A binder for this site on the bacterial small ribosomal subunit protein bS16 faced a mixed chemical problem. The largely helical surface placed greasy side chains among lysines, an arginine and other polar groups, so covering the former risked stripping water from the latter.

Target sequence: MAVKMRLRRMGAKKRPYYRIVVADSRTPRDGRFIEAIGQYNPIDKPASVRLKEERVFHWLKQGVQLTDTVNSLFRKIGLLGKWLALKKGADVSGMEISNTIPERRRKKKRKGKGAKETEPKETKGTEPKTE

Starting nanobody (VHH): EVQLQASGGGFVQPGGSLRLSCAASGATSSDYLMGWFRQAPGKEREFVSAINGVNPGLHYYADSVKGRFTISRDNSKNTVYLQMNSLRAEDTATYYCAWIKLLNSGDAYEYWGQGTQVTVSS

Predicted starting complex, target first:
């Protein structure tokens, strides 16, 4: 299937705001889309995500592909954990997703500690293997 | 390669407590949902609790264990714990820890530990 969930940039140049959309993978990132299924505000403190959960699960059932960024957002708010449990037939009535992404904690600078980090480092894990 | 070792099971009377541990080696936890499932004889494996590796403030509990079980994590030891209080006979099961990573395709990589037996009986 050539359909992806991805971010569509909205908002002003210094105030990014995104819709989370389902779109044909061949269209430009900010072009036409099939359905808006959520919103992502990276500037909020903490950053916020709002999803139409039923629509997200609908598209996941149809085999939509996720971009790395959408996958990361869904992991951070707990949506993909809920989806995995649903796929296994588990009772998920106790599983709620978050509407926010916690900020990474940056310790206030103390004398002698010179780490001034301008961008976060993403660590790519080794793909796990089941036996 | 991720290897998971579950421990801490045993025999306990109703109302008692146990603490399960799941120690991992071979990977860091940041990309995984880490949790506990259980299976009683003749029943399907069921979800118990999970903690989000990327956002550890997100904890999940099955309704049947809410208020009695607490999941927690020690980042420095790459270990997840399940504190089980107020145990009941229906909690008797083999408990499995799992680390689960979702792929962009919607499929999952799953690593499972060996089970640890919890028996709640008079």
């Amino acid at each position: 299937m050539a359909v992806k969930m991805r971010l569509r940039r909205m908002g002003a140049k210094k105030r990014p705001y995104y819709r989370i959309v389902v779109a044909d993978s061949r269209t430009p990132r900010d072009g036409r889309f099939i359905e808006a299924i959520g919103q992502y505000n990276p500037i909020d403190k903490p950053a916020s995500v709002r999803l139409k959960e039923e629509r997200v699960f609908h598209w996941l059932k149809q085999g939509v592909q996720l971009t790395d960024t959408v996958n990361s957002l869904f992991r951070k708010i707990g949506l993909l954990g809920k989806w995995l449990a649903l796929k296994k037939g588990a009772d998920v009535s106790g599983m709620e997703i978050s509407n926010t992404i916690p900020e990474r904690r940056r310790k206030k600078k103390r004398k002698g500690k010179g780490a001034k980090e301008t961008e976060p480092k993403e660590t790519k894990g080794t793909e796990p293997k089941t036996e | 390669e991720v290897q998971l070792q579950a421990s801490g099971g045993g025999f306990v009377q109703p109302g008692g407590s146990l603490r399960l541990s799941c120690a991992a080696s071979g990977a860091t936890s940041s990309d995984y949902l880490m949790g506990w499932f259980r299976q009683a004889p003749g029943k399907e494996r069921e979800f118990v609790s999970a903690i989000n590796g990327v956002n550890p403030g997100l904890h999940y509990y099955a309704d049947s264990v809410k208020g009695r079980f607490t999941i927690s994590r020690d980042n420095s030891k790459n270990t997840v714990y399940l504190q089980m209080n107020s145990l009941r006979a229906e909690d008797t099961a083999t408990y499995y820890c799992a680390w689960i990573k979702l792929l962009n395709s919607g499929d999952a990589y799953e690593y499972w530990g060996q089970g640890t037996q919890v028996t709640v009986s008079s």

Residues are numbered sequentially along each chain, not by an antibody scheme. All structures and changes in binding were computed, not measured. Each candidate carried swaps in the nanobody and was compared with the reference, the best design up to that point.

## Candidate 1: Y32F and E110R

Y32 in CDR1 had no lasting contact with the target, while E110 in CDR3 formed a salt bridge with target K88. The candidate scored below the starting design and could not be placed reliably. Arginine would have set a positive charge against the lysine, a plausible cause, although Y32F may have contributed.

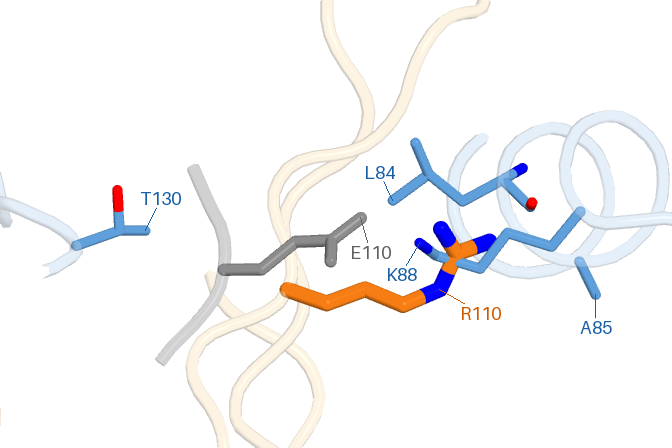
E110R laid onto the earlier pose near L84, A85, K88 and T130, with the old side chain gray, the new one orange and target residues blue. Dashes in these pictures mark polar contacts in a single prediction; the text counts only contacts that most of the models share.

## Candidate 2: K101N and L102M

In CDR3, K101 lacked a regular partner. L102 lay against target L80, W83 and L84, and its backbone hydrogen-bonded to target N71. Predicted affinity was essentially unchanged, so the reference stayed. The nanobody moved, with N101 and the M102 backbone both bonding to target R75. Methionine covered the same greasy patch as leucine, which may explain why it was tolerated.

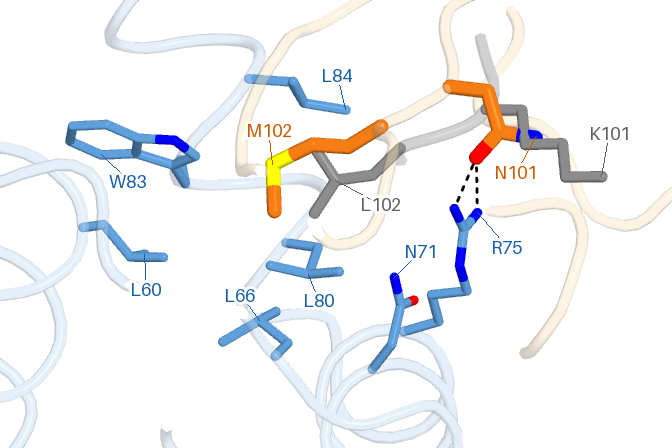
L102M and K101N with target N71, R75, L80, W83 and L84.

## Candidate 3: L33F and N55S

L33 in CDR1 touched target G81. N55 in CDR2 hydrogen-bonded to the target's K76 backbone and rested against its P102. This candidate was a better predicted binder and became the reference. In an adjusted pose, F33 reached target L80 and L84 as well as G81, while S55 kept only the hydrogen bond. Glycine leaves room on a helix for a flat ring, so broader nonpolar burial was a likely benefit, though the swaps were not tested separately.

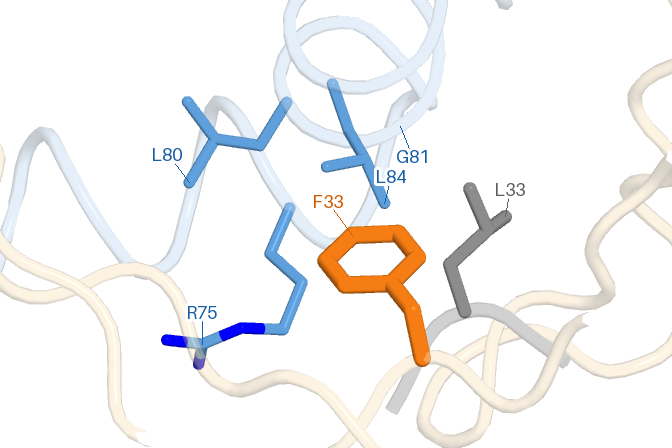
L33F with target R75, L80, G81 and L84.

## Candidate 4: F33Y and E110L

F33 covered target L80, G81 and L84, and E110 paired with target K88. Predicted affinity decreased sharply, and no dependable binding arrangement emerged. Tyrosine may have pushed a hydroxyl into a greasy spot, while leucine could not supply the salt bridge. Either could have been responsible.

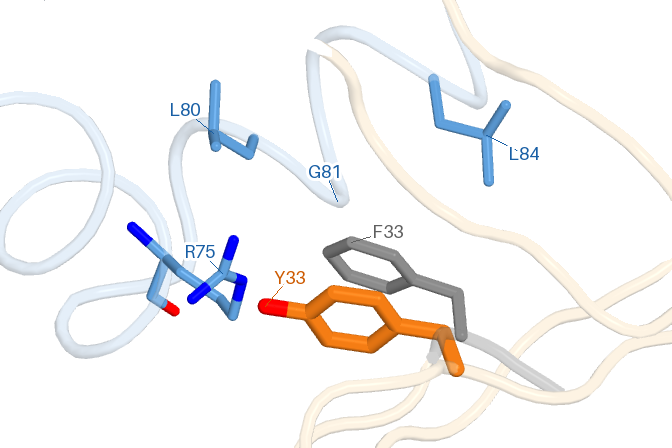
F33Y laid onto the earlier pose near target R75, L80, G81 and L84.

## Candidate 5: D31F and N104R

D31 in CDR1 made a salt bridge with target R75. N104 in CDR3 nestled against target L66, bonding to its backbone through both main chain and side chain, and also hydrogen-bonded to target D68 and N71. The candidate scored far below the reference, with its placement uncertain. Phenylalanine removed a charge partner, and arginine was probably too long to reproduce the compact network around asparagine.

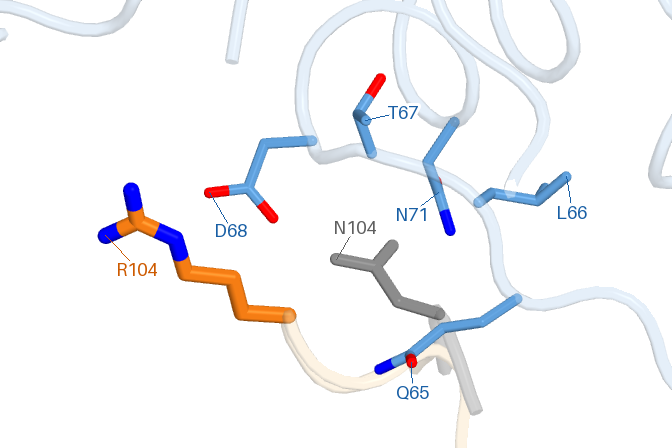
N104R laid onto the earlier pose near target Q65, L66, T67, D68 and N71.

## Candidate 6: S55I and G106T

S55 hydrogen-bonded to the backbone of target K76, and G106 in CDR3 only grazed target K87. The result was a much poorer predicted binder without a trustworthy pose. Isoleucine has no side-chain hydrogen-bonding group, and branched threonine may have restricted a loop shape that glycine allowed.

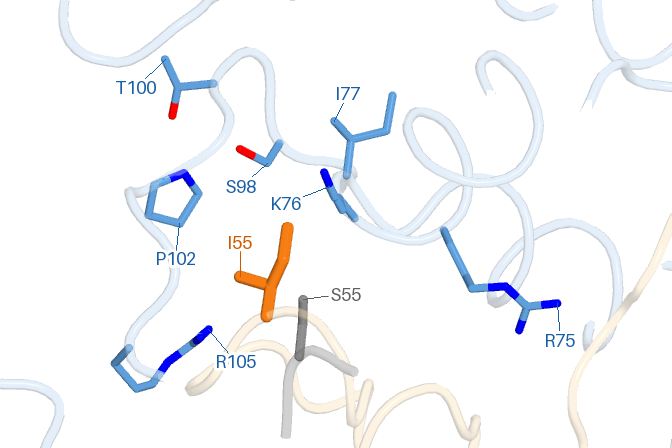
S55I with target R75, K76, I77 and P102.

## Candidate 7: L58A and L102Q

L58 in CDR2 leaned on target I77, and L102 on target L80 and L84. Predicted affinity decreased. The nanobody settled differently, A58 lost touch with the target, and N104 gave up a hydrogen bond to the target's L66 backbone. Q102 still met both leucines and bonded to target N71 through its backbone, but a polar amide probably suited that greasy surface less well.

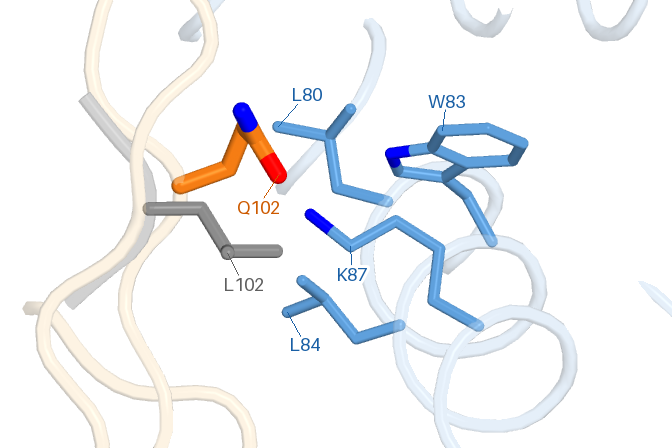
L102Q with target L80, W83, L84 and K87.

## Candidate 8: F33L and G106L

The F33 ring spanned target L80, G81 and L84, whereas G106 merely brushed target K87. This pair scored below the reference. L33 reached only G81. In the altered pose, L106 touched target G63 and made a backbone hydrogen bond to K87, but N104 lost its hold on target L66. The new contacts apparently did not repay those given up.

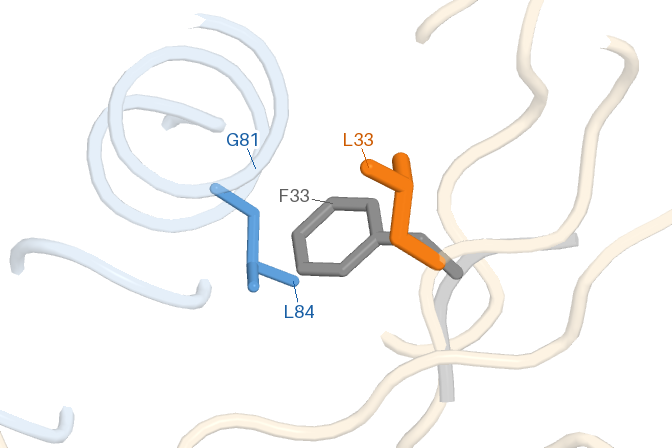
F33L near target G81 and L84, with the old binder laid onto the new pose.

## Candidate 9: N52D, L103T and D107N

N52 in CDR2 hydrogen-bonded to the backbone of target R75. In CDR3, L103 skimmed target N71 and D107 had no consistent contact. Predicted affinity increased greatly, and all three swaps entered the reference.

D52 now lay against R75 and formed a salt bridge with it, while T103 and N107 remained peripheral. As the nanobody repositioned, its D31 backbone bonded to R75 and N104 drew against N71, though framework Y60 left target M95. Giving the arginine a negative partner was the most evident explanation, but the accompanying swaps could have helped.

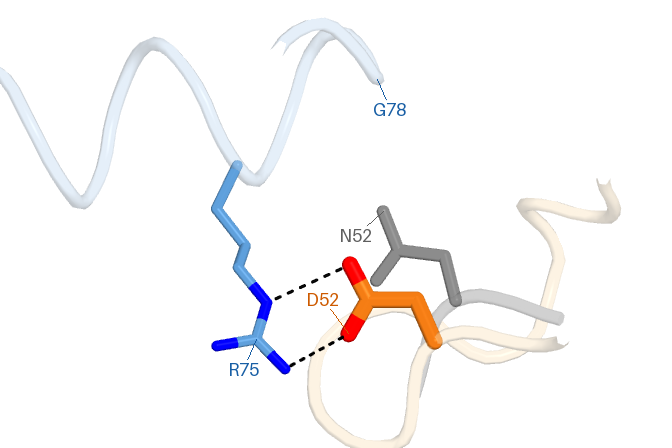
N52D with target R75 and G78.

## Candidate 10: M34H and E110D

M34 in CDR1 did not engage the target, and E110 held the salt bridge to target K88. The candidate scored above the reference and replaced it. The pose changed, yet H34 stayed out of contact and D110 kept the same bridge. The contacts did not explain the gain; a shorter acid or an indirect effect on loop shape might have mattered.

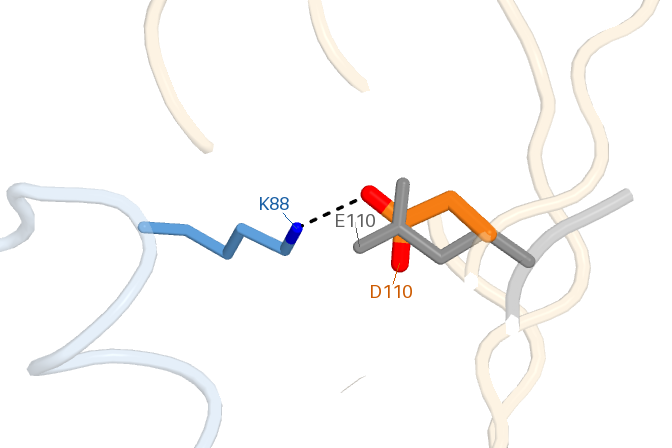
E110D with target K88.

## Candidate 11: D52E, S105T and D110A

D52 and D110 were paired with target R75 and K88, respectively. S105 in CDR3 lightly touched target L60, G63, V64 and Q65. This was a far poorer predicted binder, and no convincing complex formed in the prediction. Alanine ruled out one salt bridge, longer glutamate may have misaligned the other, and threonine added bulk near the target loop.

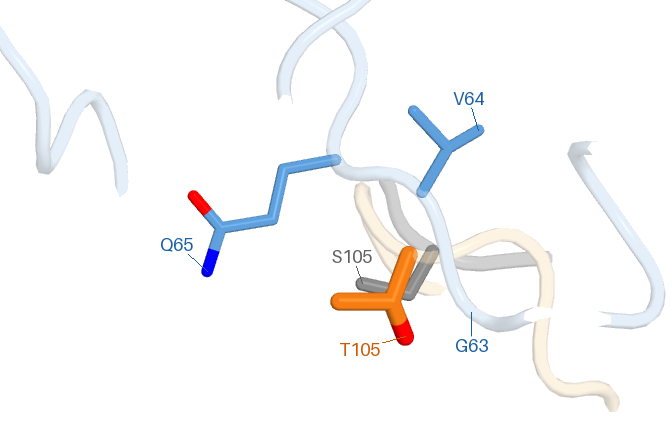
S105T with target G63, V64 and Q65.

## Candidate 12: F33I and D52N

By this stage F33 contacted target R75 as well as L80, G81 and L84, and D52 formed its salt bridge with that same arginine. Predicted affinity fell steeply, leaving the binding mode unresolved. Losing both the flat ring and the negative charge probably undermined the fit around R75.

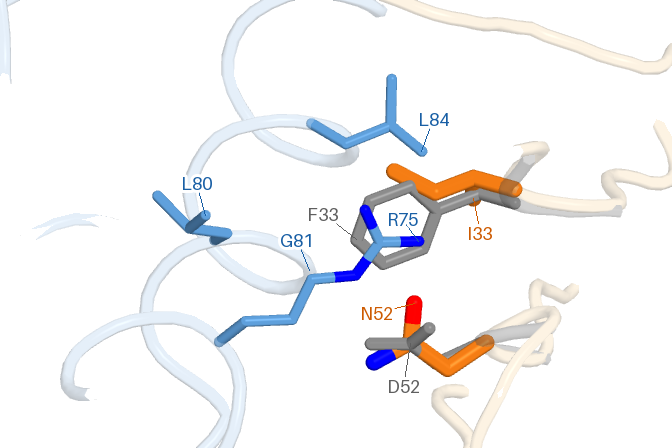
F33I and D52N laid onto the earlier pose near target R75, L80, G81 and L84.

## Candidate 13: V54Q and L58T

In CDR2, V54 rested on target R75, and L58 sat at the fringe of target R75, K76 and G78. The candidate was a poorer predicted binder. Q54 still met R75, and T58 still grazed K76 and G78. Such small contact changes explained little, although both swaps made this edge more polar.

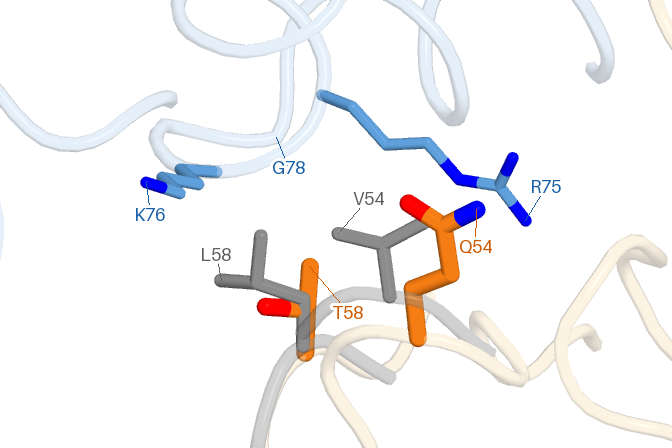
L58T and V54Q with target R75, K76 and G78.

## Candidate 14: F33A and N104T

F33 lay across target R75, L80, G81 and L84. N104 hydrogen-bonded to target L66 and D68 and pressed against N71. The candidate scored far below the reference. A33 retained only L80, and T104 touched L66 and D68 without the hydrogen bonds.

The displaced nanobody gained contacts from framework F37 to target L84 and from CDR3 I100 to target W83 and K87. However, D52 parted from target R75, and Y60 from target G78. Shrinking the ring and disrupting the polar network seemingly cost contacts well beyond the swapped positions.

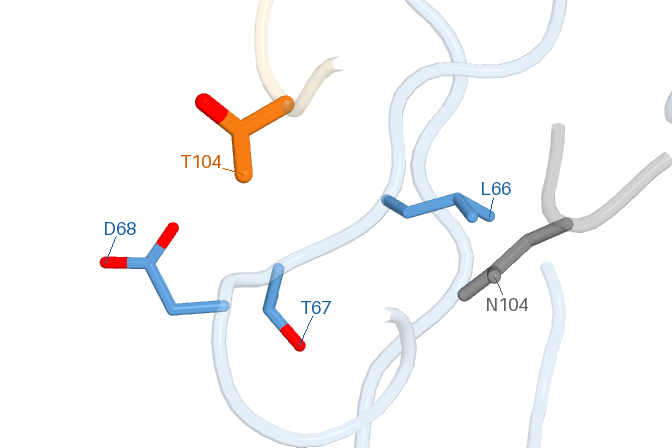
N104T near target L66, T67 and D68, with the old binder laid onto the new pose.

## Candidate 15: D31E, I100R and S105L

The D31 backbone bonded to target R75, I100 lay on target L84, and S105 brushed the target's L60 and G63 to Q65. Predicted affinity decreased heavily, and the pose was too uncertain to interpret. Arginine would have brought charge onto a greasy contact, and leucine might have crowded the target loop. The part played by D31E was unclear.

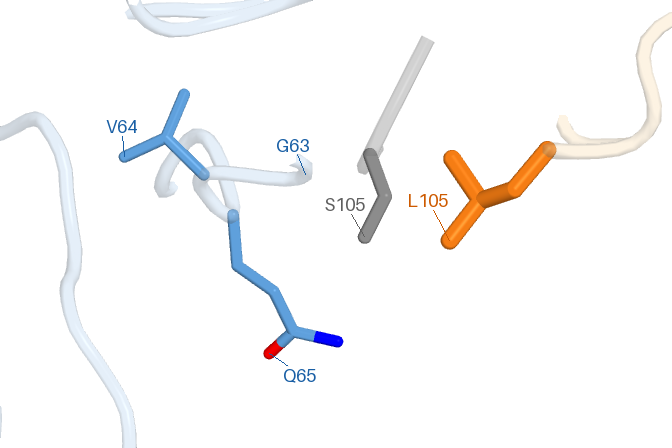
S105L laid onto the earlier pose near target G63, V64 and Q65.

## Candidate 16: Y32T, L58I and L102Q

Y32 had slight contact with target R75, as L58 did with target R75, K76 and G78. L102 sat against target L80, W83 and L84. The outcome was a much poorer predicted binder with no reliable placement. Glutamine at 102 had again accompanied a loss, consistent with a nonpolar preference there, though the other swaps might have disturbed their loops.

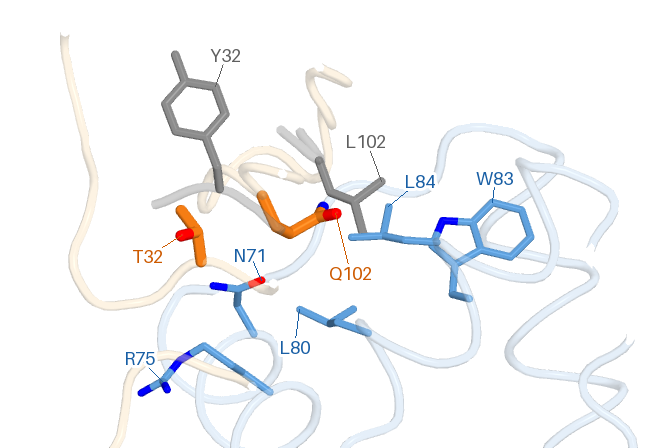
L102Q and Y32T with target N71, R75, L80, W83 and L84.

## Candidate 17: F33L and D110E

F33 covered target R75, L80, G81 and L84, while D110 paired with target K88. The candidate scored far below the reference. E110 preserved the salt bridge, but L33 touched only G81. D52 no longer nestled against target R75, and Y60 lost target G81 and K82. This suggested that the ring helped seat its neighbors, although the longer acid could have shared in the loss.

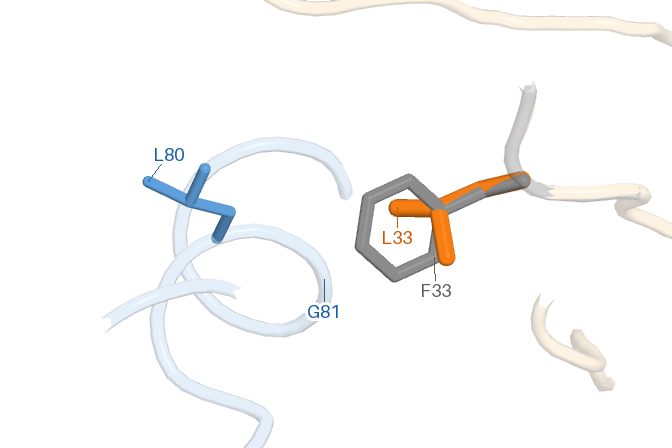
F33L near target L80 and G81, with the old binder laid onto the new pose.

## The resulting design

Candidate 10 was the best overall, a far better predicted binder than the start, with a confidently modelled interface. It carried L33F, M34H, N52D, N55S, L103T, D107N and E110D.

Final sequence: EVQLQASGGGFVQPGGSLRLSCAASGATSSDYFHGWFRQAPGKEREFVSAIDGVSPGLHYYADSVKGRFTISRDNSKNTVYLQMNSLRAEDTATYYCAWIKLTNSGNAYDYWGQGTQVTVSS

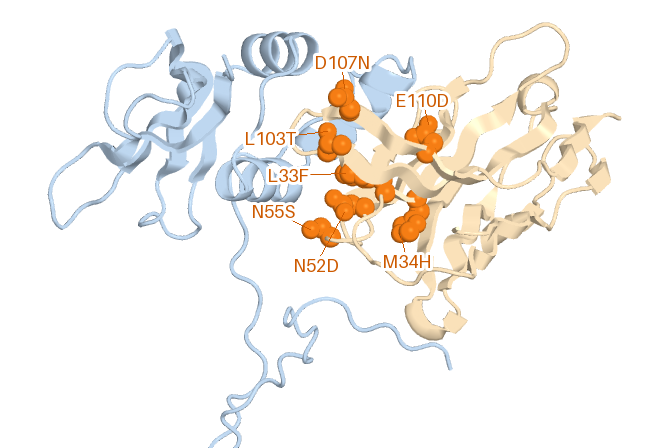
The whole final complex, with the target pale blue, the binder pale orange and side chains that differ from the start as orange spheres.

## What the predictions favor

The predictions favored nonpolar cover for the target's L80, G81, W83 and L84. Binder F33 provided a flat ring, with I100 and L102 supplying aliphatic surface; methionine also appeared tolerable at 102. The framework extended the interface, with F37 against target K88, F47 against A85 and A90, and Y60 against G78, G81, K82 and M95.

Around that patch, the favored binder offered short acids to the target's positive charges: D52 for R75 and D110 for K88. V54 and the D31 backbone also held R75, while the compact amide of N104 and its backbone tied CDR3 to the target's L66, D68 and N71 region.

Because swaps always came in groups, individual preferences remain inferences. The predictions argued against replacing F33 with smaller residues or tyrosine, removing the negative charge at 52 or 110, disrupting N104, putting polar side chains at 100 or 102, and adding bulk at 105 or 106.